Researcher: The target is a PhnB-like domain-containing protein.

Target sequence: MTLAKNTVCIWYDRDAEEAARFYSTVFPDTELKAVHRAPSDYPAGKAGDVLTVDFTVAGIPCIGLNGGPAFKHSEAFSFQIATEDQEETDRYWNAIVGNGGQESACGWCKDKWGINWQITPSTLTEAMAAGGEEAKRAFEAMMEMGKIDVARIDAARRG

Starting minibinder: QSEEARRDVTIAMNLGFIIAKAGPEQAEAVLRAMEQFVEKFGKSNTREVIAAALKRLAKKNPKYAGEYKRLLEELRRRR

Here is the predicted structure of the unmutated complex.
Amino acid sequence: MTLAKNTVCIWYDRDAEEAARFYSTVFPDTELKAVHRAPSDYPAGKAGDVLTVDFTVAGIPCIGLNGGPAFKHSEAFSFQIATEDQEETDRYWNAIVGNGGQESACGWCKDKWGINWQITPSTLTEAMAAGGEEAKRAFEAMMEMGKIDVARIDAARRG
Amino acid sequence: QSEEARRDVTIAMNLGFIIAKAGPEQAEAVLRAMEQFVEKFGKSNTREVIAAALKRLAKKNPKYAGEYKRLLEELRRRR
């Protein structure tokens, strides 16, 4: 198996495997590929502990590193996930927020482990690509949202 | 459907997030970021979104309201 040229490394305190399994229940093209365990005891843990997890997120190769509590995630990194409609938008959003995550603004939410996600329905993308007053009205509607409401974006697009 | 559409929606969602979440300690950094957005994207499909964001930021941050109004006028001149 050839290693991907680009792999996203994600720091977790201790729950990289749980996170990868969670993502695999939510997103397409997302699966746990491998779990790599400590061969012997080390200062922060024991033989058999999960050290790294190979997985994908919507086709993006990732490695989860159980690195301990030293680092926290910030909004400087996020996964932007495109959706086709309200049902898909709700499914991803509710999975993230409803399983230890938290909602934020303008399509942003954070998962249980602190990773940021932007759940982005195609109607919002289309509104912004149109530019002008359509984009402005969609933006103003989005400013009142956490999870994107497709019908409200569609209505804003029409004026 | 394009790299430009992805750019446009990314700018909008990130500007929305900044307006919603940035606190007083980030106010100057946000102003400097908005200067860059006007310079880089002032002629793009996102110009009206940038304008709307500047108006909201002017209301949110009275200390920098004059600066945001100046940026809005600069944005309008780039048409």
């Amino acid at each position: 198996m050839t290693l991907a040229k680009n792999t996203v490394c994600i720091w977790y305190d201790r729950d990289a495997e749980e996170a990868a399994r969670f993502y695999s229940t939510v997103f397409p093209d997302t699966e746990l590929k491998a779990v790599h365990r400590a061969p012997s005891d080390y200062p922060a843990g024991k033989a058999g502990d999960v050290l790294t997890v190979d997985f994908t997120v919507a086709g993006i190769p990732c490695i989860g590193l159980n690195g301990g509590p030293a680092f926290k995630h910030s909004e400087a990194f996020s996964f932007q996930i495109a959706t086709e409609d309200q049902e898909e938008t709700d499914r991803y959003w509710n999975a993230i927020v409803g399983n230890g995550g938290q909602e934020s603004a303008c399509g942003w939410c954070k998962d249980k482990w602190g990773i940021n996600w932007q759940i982005t329905p195609s109607t919002l993308t289309e509104a912004m690509a149109a530019g002008g007053e359509e984009a402005k009205r969609a933006f103003e509607a989005m400013m009142e949202m956490g999870k994107i409401d497709v019908a409200r974006i569609d209505a804003a697009r029409r004026g | 459907q394009s790299e430009e559409a992805r750019r446009d929606v990314t700018i909008a969602m990130n500007l929305g997030f900044i307006i919603a979440k940035a606190g007083p300690e980030q106010a100057e950094a946000v102003l400097r970021a908005m200067e860059q957005f006007v310079e880089k994207f002032g002629k793009s499909n996102t110009r009206e979104v940038i304008a709307a964001a500047l108006k909201r930021l002017a209301k949110k941050n009275p200390k920098y309201a004059g600066e945001y109004k100046r940026l809005l006028e600069e944005l309008r001149r780039r048409r």

Modeller: All structures and outcomes here are computed by structure prediction, not measured.

Researcher: In the binder's first helix, F17 rests against target E75 and W108, and A20 grazes target A105 and M143. Does F17->L + A20->V leave the binder holding the target more tightly or more loosely?

Modeller: More tightly, by prediction, so this becomes the best design so far. L17 keeps both contacts, V20 meets A105, and binder N14 gains target W108. The hydrophobic fit may be closer, though neither edit is tested alone.

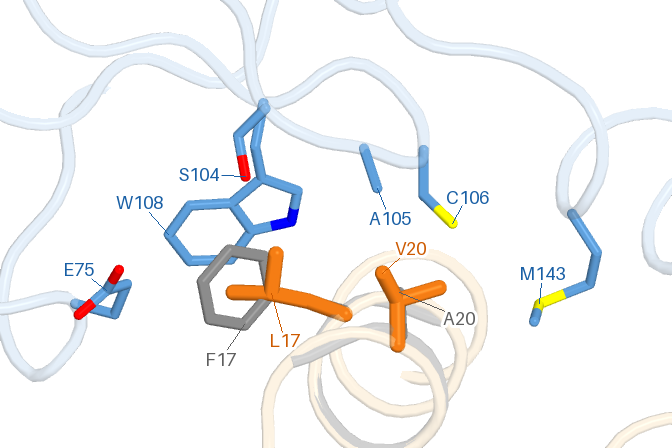
F17->L + A20->V near target A105 and W108, with old side chains gray, new ones orange and target residues blue. Here and below, any dashes link polar atoms that lie close in one sampled model; the text follows the consensus of the predictions, so the two can differ.

Researcher: Binder M13 lies against target G107, Q118, T120 and L124 and makes a backbone hydrogen bond with W108, while binder K21 is near target K110. Does M13->L + K21->I strengthen binding?

Modeller: No, predicted binding weakens greatly, and no reliable pose emerges. Branched leucine may not fit where flexible methionine does, but K21->I could contribute.

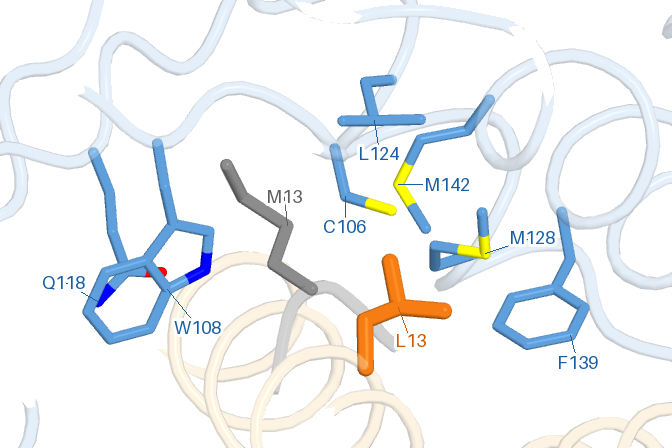
M13->L overlaid on the earlier pose, near target W108, Q118 and L124.

Researcher: Binder K21 sits near the like-charged target K110, and binder loop residue N45 hydrogen-bonds to target A129's backbone. Is K21->E + N45->T predicted to strengthen or weaken binding?

Modeller: Neither; it stays about the same, and the edits are dropped. E21 hydrogen-bonds to target S104 but approaches the like-charged E75, while T45 loses the backbone bond. Gains and losses may cancel.

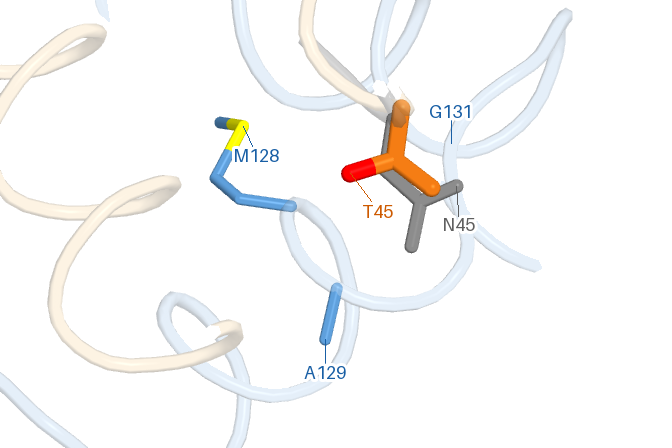
N45->T beside target M128, A129 and G131.

Researcher: Binder D8 touches target M128 and A129, and binder L15 touches target F139. Will D8->I + L15->R bind worse?

Modeller: Yes, far worse in the prediction, with no dependable placement of the binder. Putting a charge against F139's nonpolar ring is a plausible cause, though the edits can't be separated.

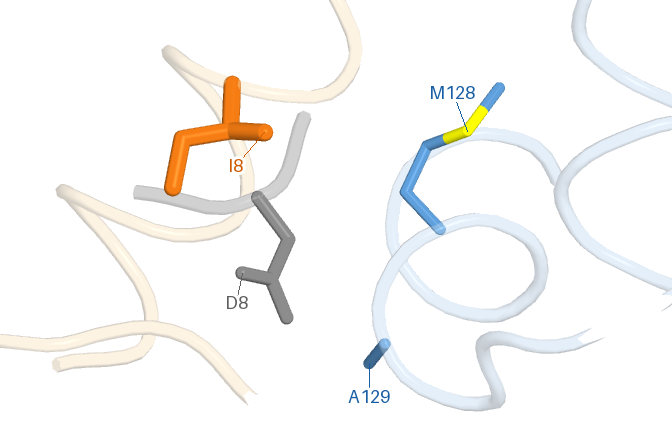
D8->I overlaid on the earlier pose, beside target M128 and A129.

Researcher: Binder L17 contacts target E75 and W108, and V49, in the binder's third helix, contacts target A135 and F139. Does L17->D + V49->K improve on the best design so far?

Modeller: No, predicted binding declines sharply and the pose becomes uncertain. Both edits put charges into hydrophobic contacts, which probably costs favorable interactions with water, and aspartate might also repel E75.

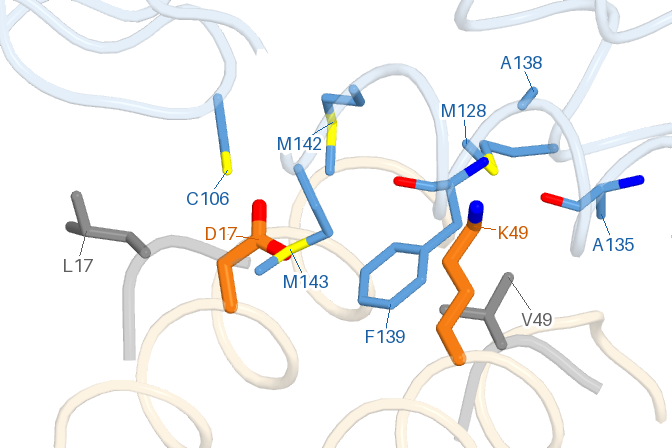
L17->D + V49->K overlaid on the earlier pose, near target C106, A135 and F139.

Researcher: Binder V9 nestles among target T120, L124, T125 and M128, and binder N14 touches target W108. With V9->I + N14->L, is the target bound better or worse?

Modeller: Worse, as modelled. I9 keeps only L124 and T125, L14 just brushes W108, and binder M13 trades target L124 for C106. The larger isoleucine may nudge the helix out of position.

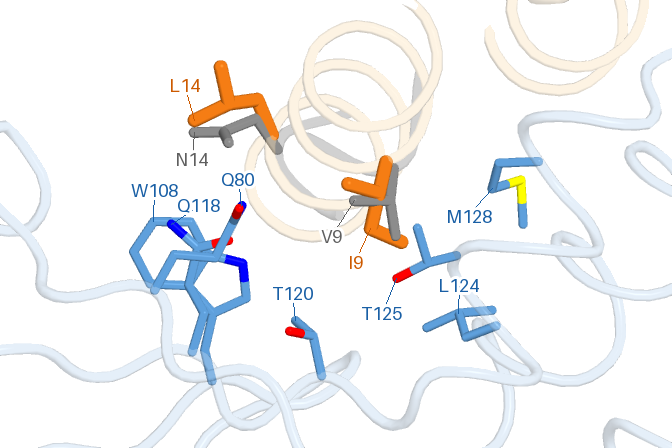
V9->I + N14->L near target W108, L124 and T125.

Researcher: Binder A53 skims target F139, while binder R56 forms a salt bridge with target E140 and touches M143. Does A53->N + R56->M give stronger binding?

Modeller: No, it is expected to weaken. Both new residues reach F139, and M56 keeps M143, but the salt bridge is gone. Added packing may not make up for leaving E140 without a polar partner.

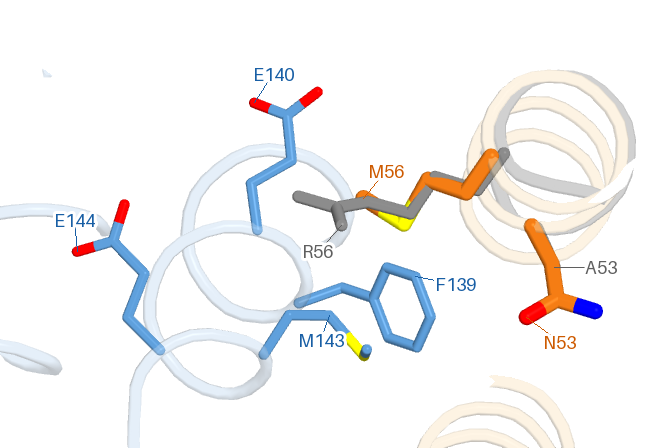
A53->N + R56->M near target F139, E140 and M143.

Researcher: Binder V20 touches target A105, and E73, in the binder's fourth helix, has no lasting target contact. Is V20->K + E73->A predicted to strengthen or weaken binding?

Modeller: To strengthen it, making this the best design so far. K20 lies along target A105 and M143 and hydrogen-bonds to M143's backbone. Lysine's long carbon chain and polar tip seem to suit this spot. A73 stays off the interface, but an indirect effect is possible.

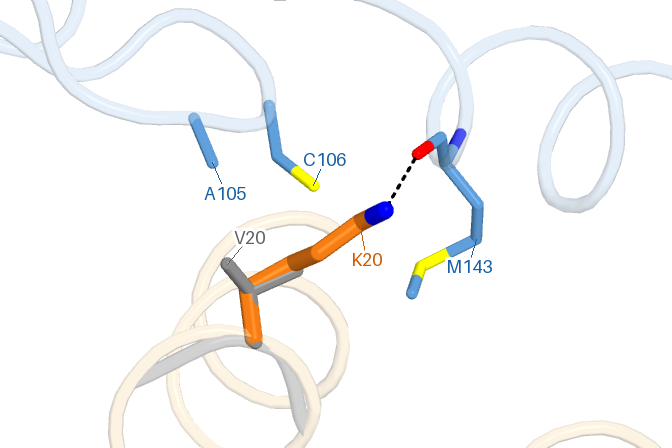
V20->K beside target A105, C106 and M143.

Researcher: Binder V9 contacts target T120, L124, T125 and M128, and binder K21 now grazes target S104. Will V9->K + K21->E bind worse?

Modeller: Yes, much worse by prediction. K9 keeps those contacts and adds hydrogen bonds to target Q80 and T120, while E21 makes little contact and binder D8 loses target A129. Since K21->E appeared earlier in a neutral pair, I suspect the cost of burying lysine's charge.

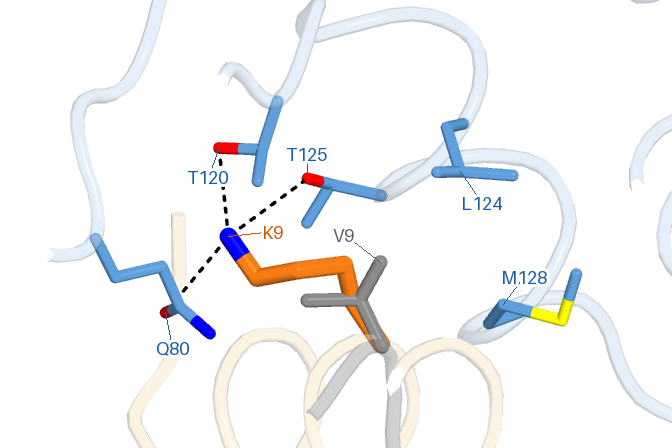
V9->K among target Q80, T120, L124, T125 and M128.

Researcher: Binder L17 touches target E75 and W108, and binder R56 pairs with target E140 and touches M143. Does L17->M + R56->K improve binding?

Modeller: No, computed binding declines. M17 keeps only W108, and K56 only M143. Retaining the positive charge doesn't preserve the salt bridge, perhaps because lysine lacks arginine's broad hydrogen-bonding tip.

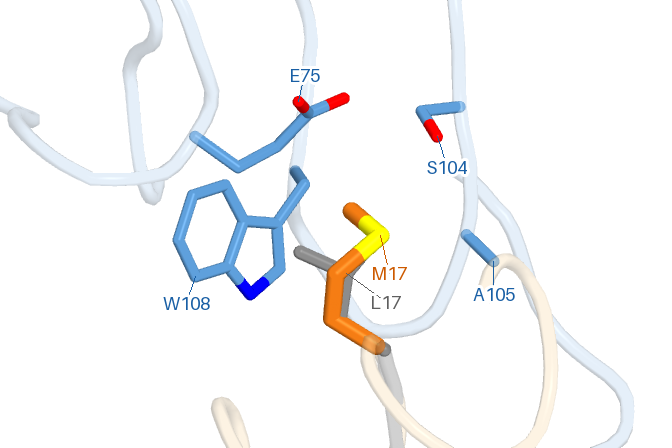
L17->M near target E75 and W108.

Researcher: Binder A12 sits against target M128, and binder G16 lightly touches target C106, F139, M142 and M143. Does the A12->V + G16->I design bind better or worse?

Modeller: Far worse, the prediction says, and it finds no convincing complex. The helix probably passes too close to the target here to accommodate branched side chains.

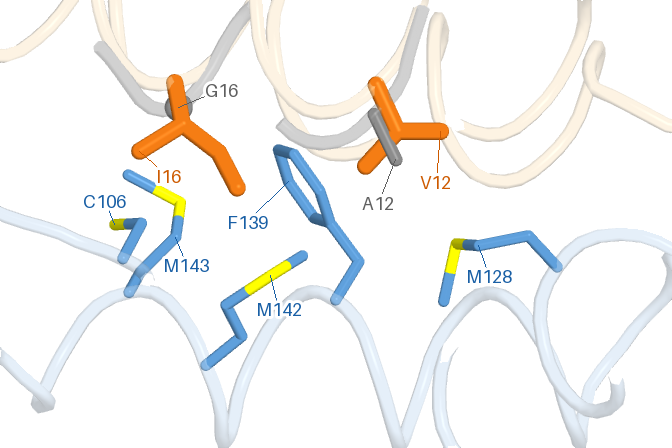
A12->V + G16->I overlaid on the earlier pose, near target C106, M128 and F139.

Researcher: Binder G16 skirts target C106, F139, M142 and M143, next to binder L17 on target E75 and W108. Does G16->W + L17->F strengthen binding?

Modeller: No, predicted binding weakens greatly. W16 reaches target A105, C106, W108 and M143, but F17 touches only E75, and binder D8 loses target A129. Phenylalanine reached W108 in the starting design, so the tryptophan may be wedging the helix away.

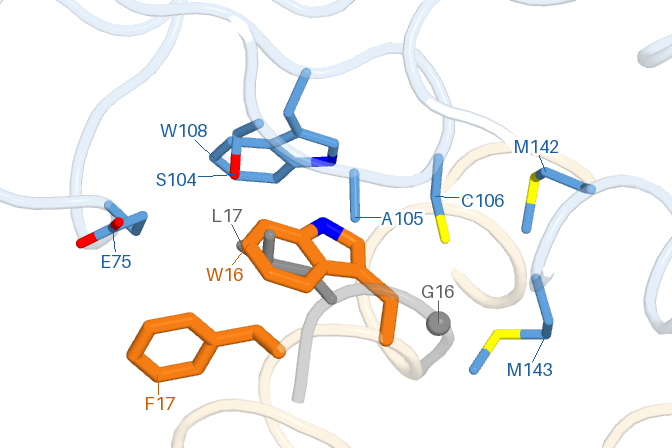
G16->W + L17->F near target A105, C106, W108 and M143.

Researcher: Binder D8 contacts target M128 and A129, and binder R56 contacts target E140 and M143. Is D8->L + R56->A predicted to strengthen or weaken binding?

Modeller: To weaken it. L8 keeps only M128, and A56 no longer reaches the target. Binder I19 and A53 gain target F139, but binder K20 loses its packing against M143. The missing link to E140 may again matter.

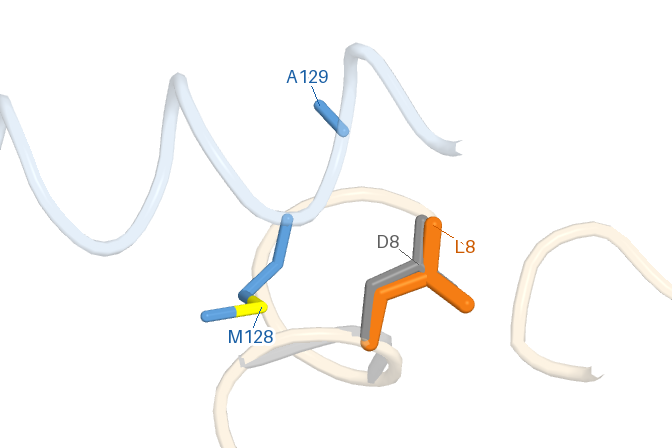
D8->L beside target M128 and A129.

Researcher: Binder E48 touches target G132 near the like-charged E133, and binder A52 touches target F139. Will E48->Y + A52->I bind worse?

Modeller: Yes, worse as modelled. Y48 meets target G131, G132 and K136, and I52 meets K136, F139 and E140. Other contacts form too, but binder V49 loses target A135 and binder R56 loses M143. The extra bulk may displace the third helix.

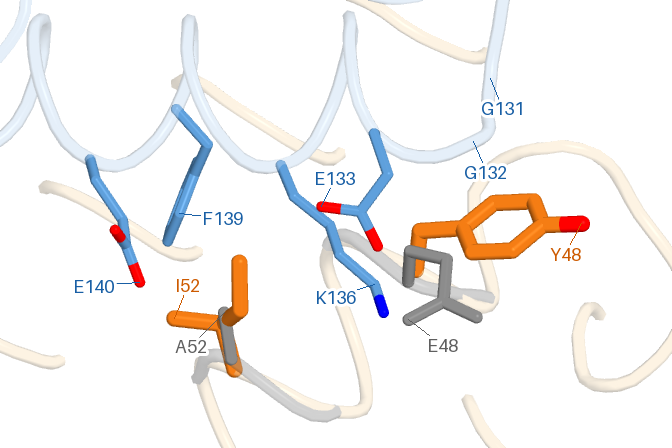
E48->Y + A52->I near target G132, K136 and F139.

Researcher: Binder N14 rests on target W108, and binder R56 bridges to target E140 while touching M143. Does N14->S + R56->H improve binding?

Modeller: Yes, predicted binding improves, giving a new best design so far. S14 only brushes W108, while H56 hydrogen-bonds to E140 and lies against both E140 and M143. A polar link to E140 may matter more than a salt bridge as such, though serine could share the credit.

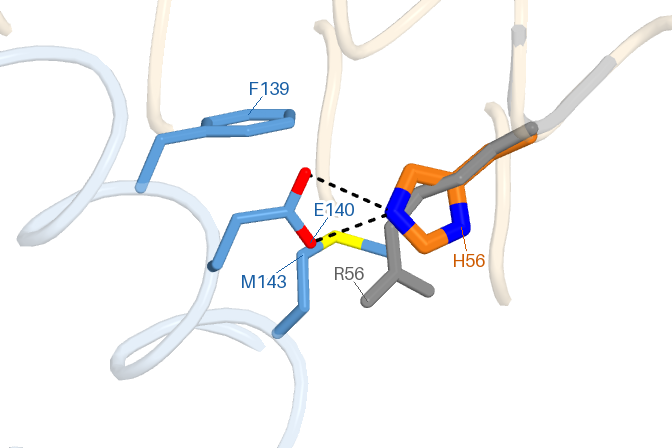
R56->H beside target F139, E140 and M143.

Researcher: Binder A12 contacts target M128, and binder L17 contacts target E75 and W108. Does A12->G + L17->Q bind the target better or worse than the best design so far?

Modeller: Worse, by prediction. G12 makes only faint contact. Q17 keeps W108 and hydrogen-bonds to target S104 and the backbone of A105, but loses E75. Those bonds may not offset the lost packing, and glycine can destabilize a helix.

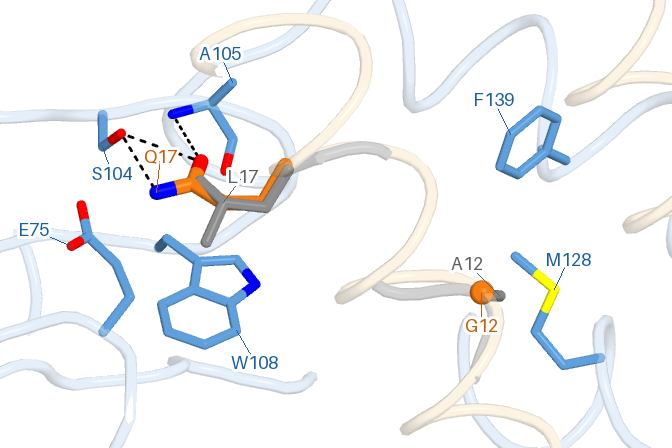
A12->G + L17->Q near target S104, A105, W108 and M128.

Researcher: Which design is best overall, and what does this target want?

Modeller: The best carries N14->S + F17->L + A20->K + R56->H + E73->A. It is predicted to bind far better than the start, with a confidently modelled interface.

Its sequence: QSEEARRDVTIAMSLGLIIKKAGPEQAEAVLRAMEQFVEKFGKSNTREVIAAALKHLAKKNPKYAGEYKRLLAELRRRR

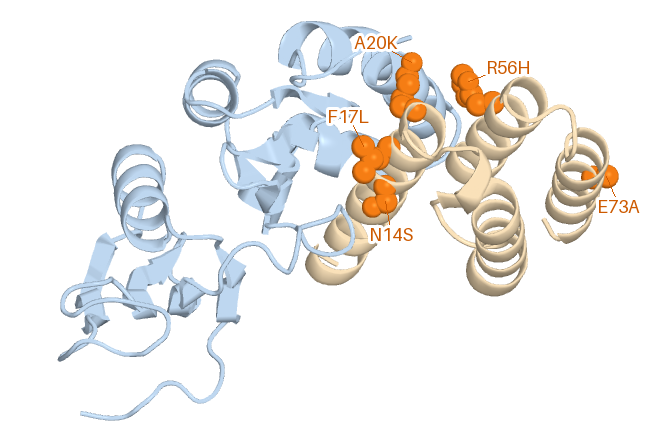
The whole final complex, with the target pale blue, the binder pale orange and side chains that differ from the start as orange spheres.

Modeller: The edits came in pairs, so single-position preferences are inferences. On the binder's first helix, the predictions favor a closely fitted hydrophobic face: V9 and M13 against the target's T120 and L124, L15 and I19 against F139, and L17 against W108. Binder positions 12 and 16 seem to need small residues, alanine and glycine respectively. On the third helix, compact V49 and A52 also cover target F139.

The favored polar residues combine packing with a hydrogen bond: binder K20 to target M143's backbone, and binder H56 to target E140. Binder T10 and N45 retain their bonds to target Q80 and A129's backbone.

The predictions argue against charges at binder positions 9, 15, 17 and 49, added bulk at 12, 16, 48 and 52, and leaving target E140 unpartnered. Extra contacts alone don't ensure stronger predicted binding.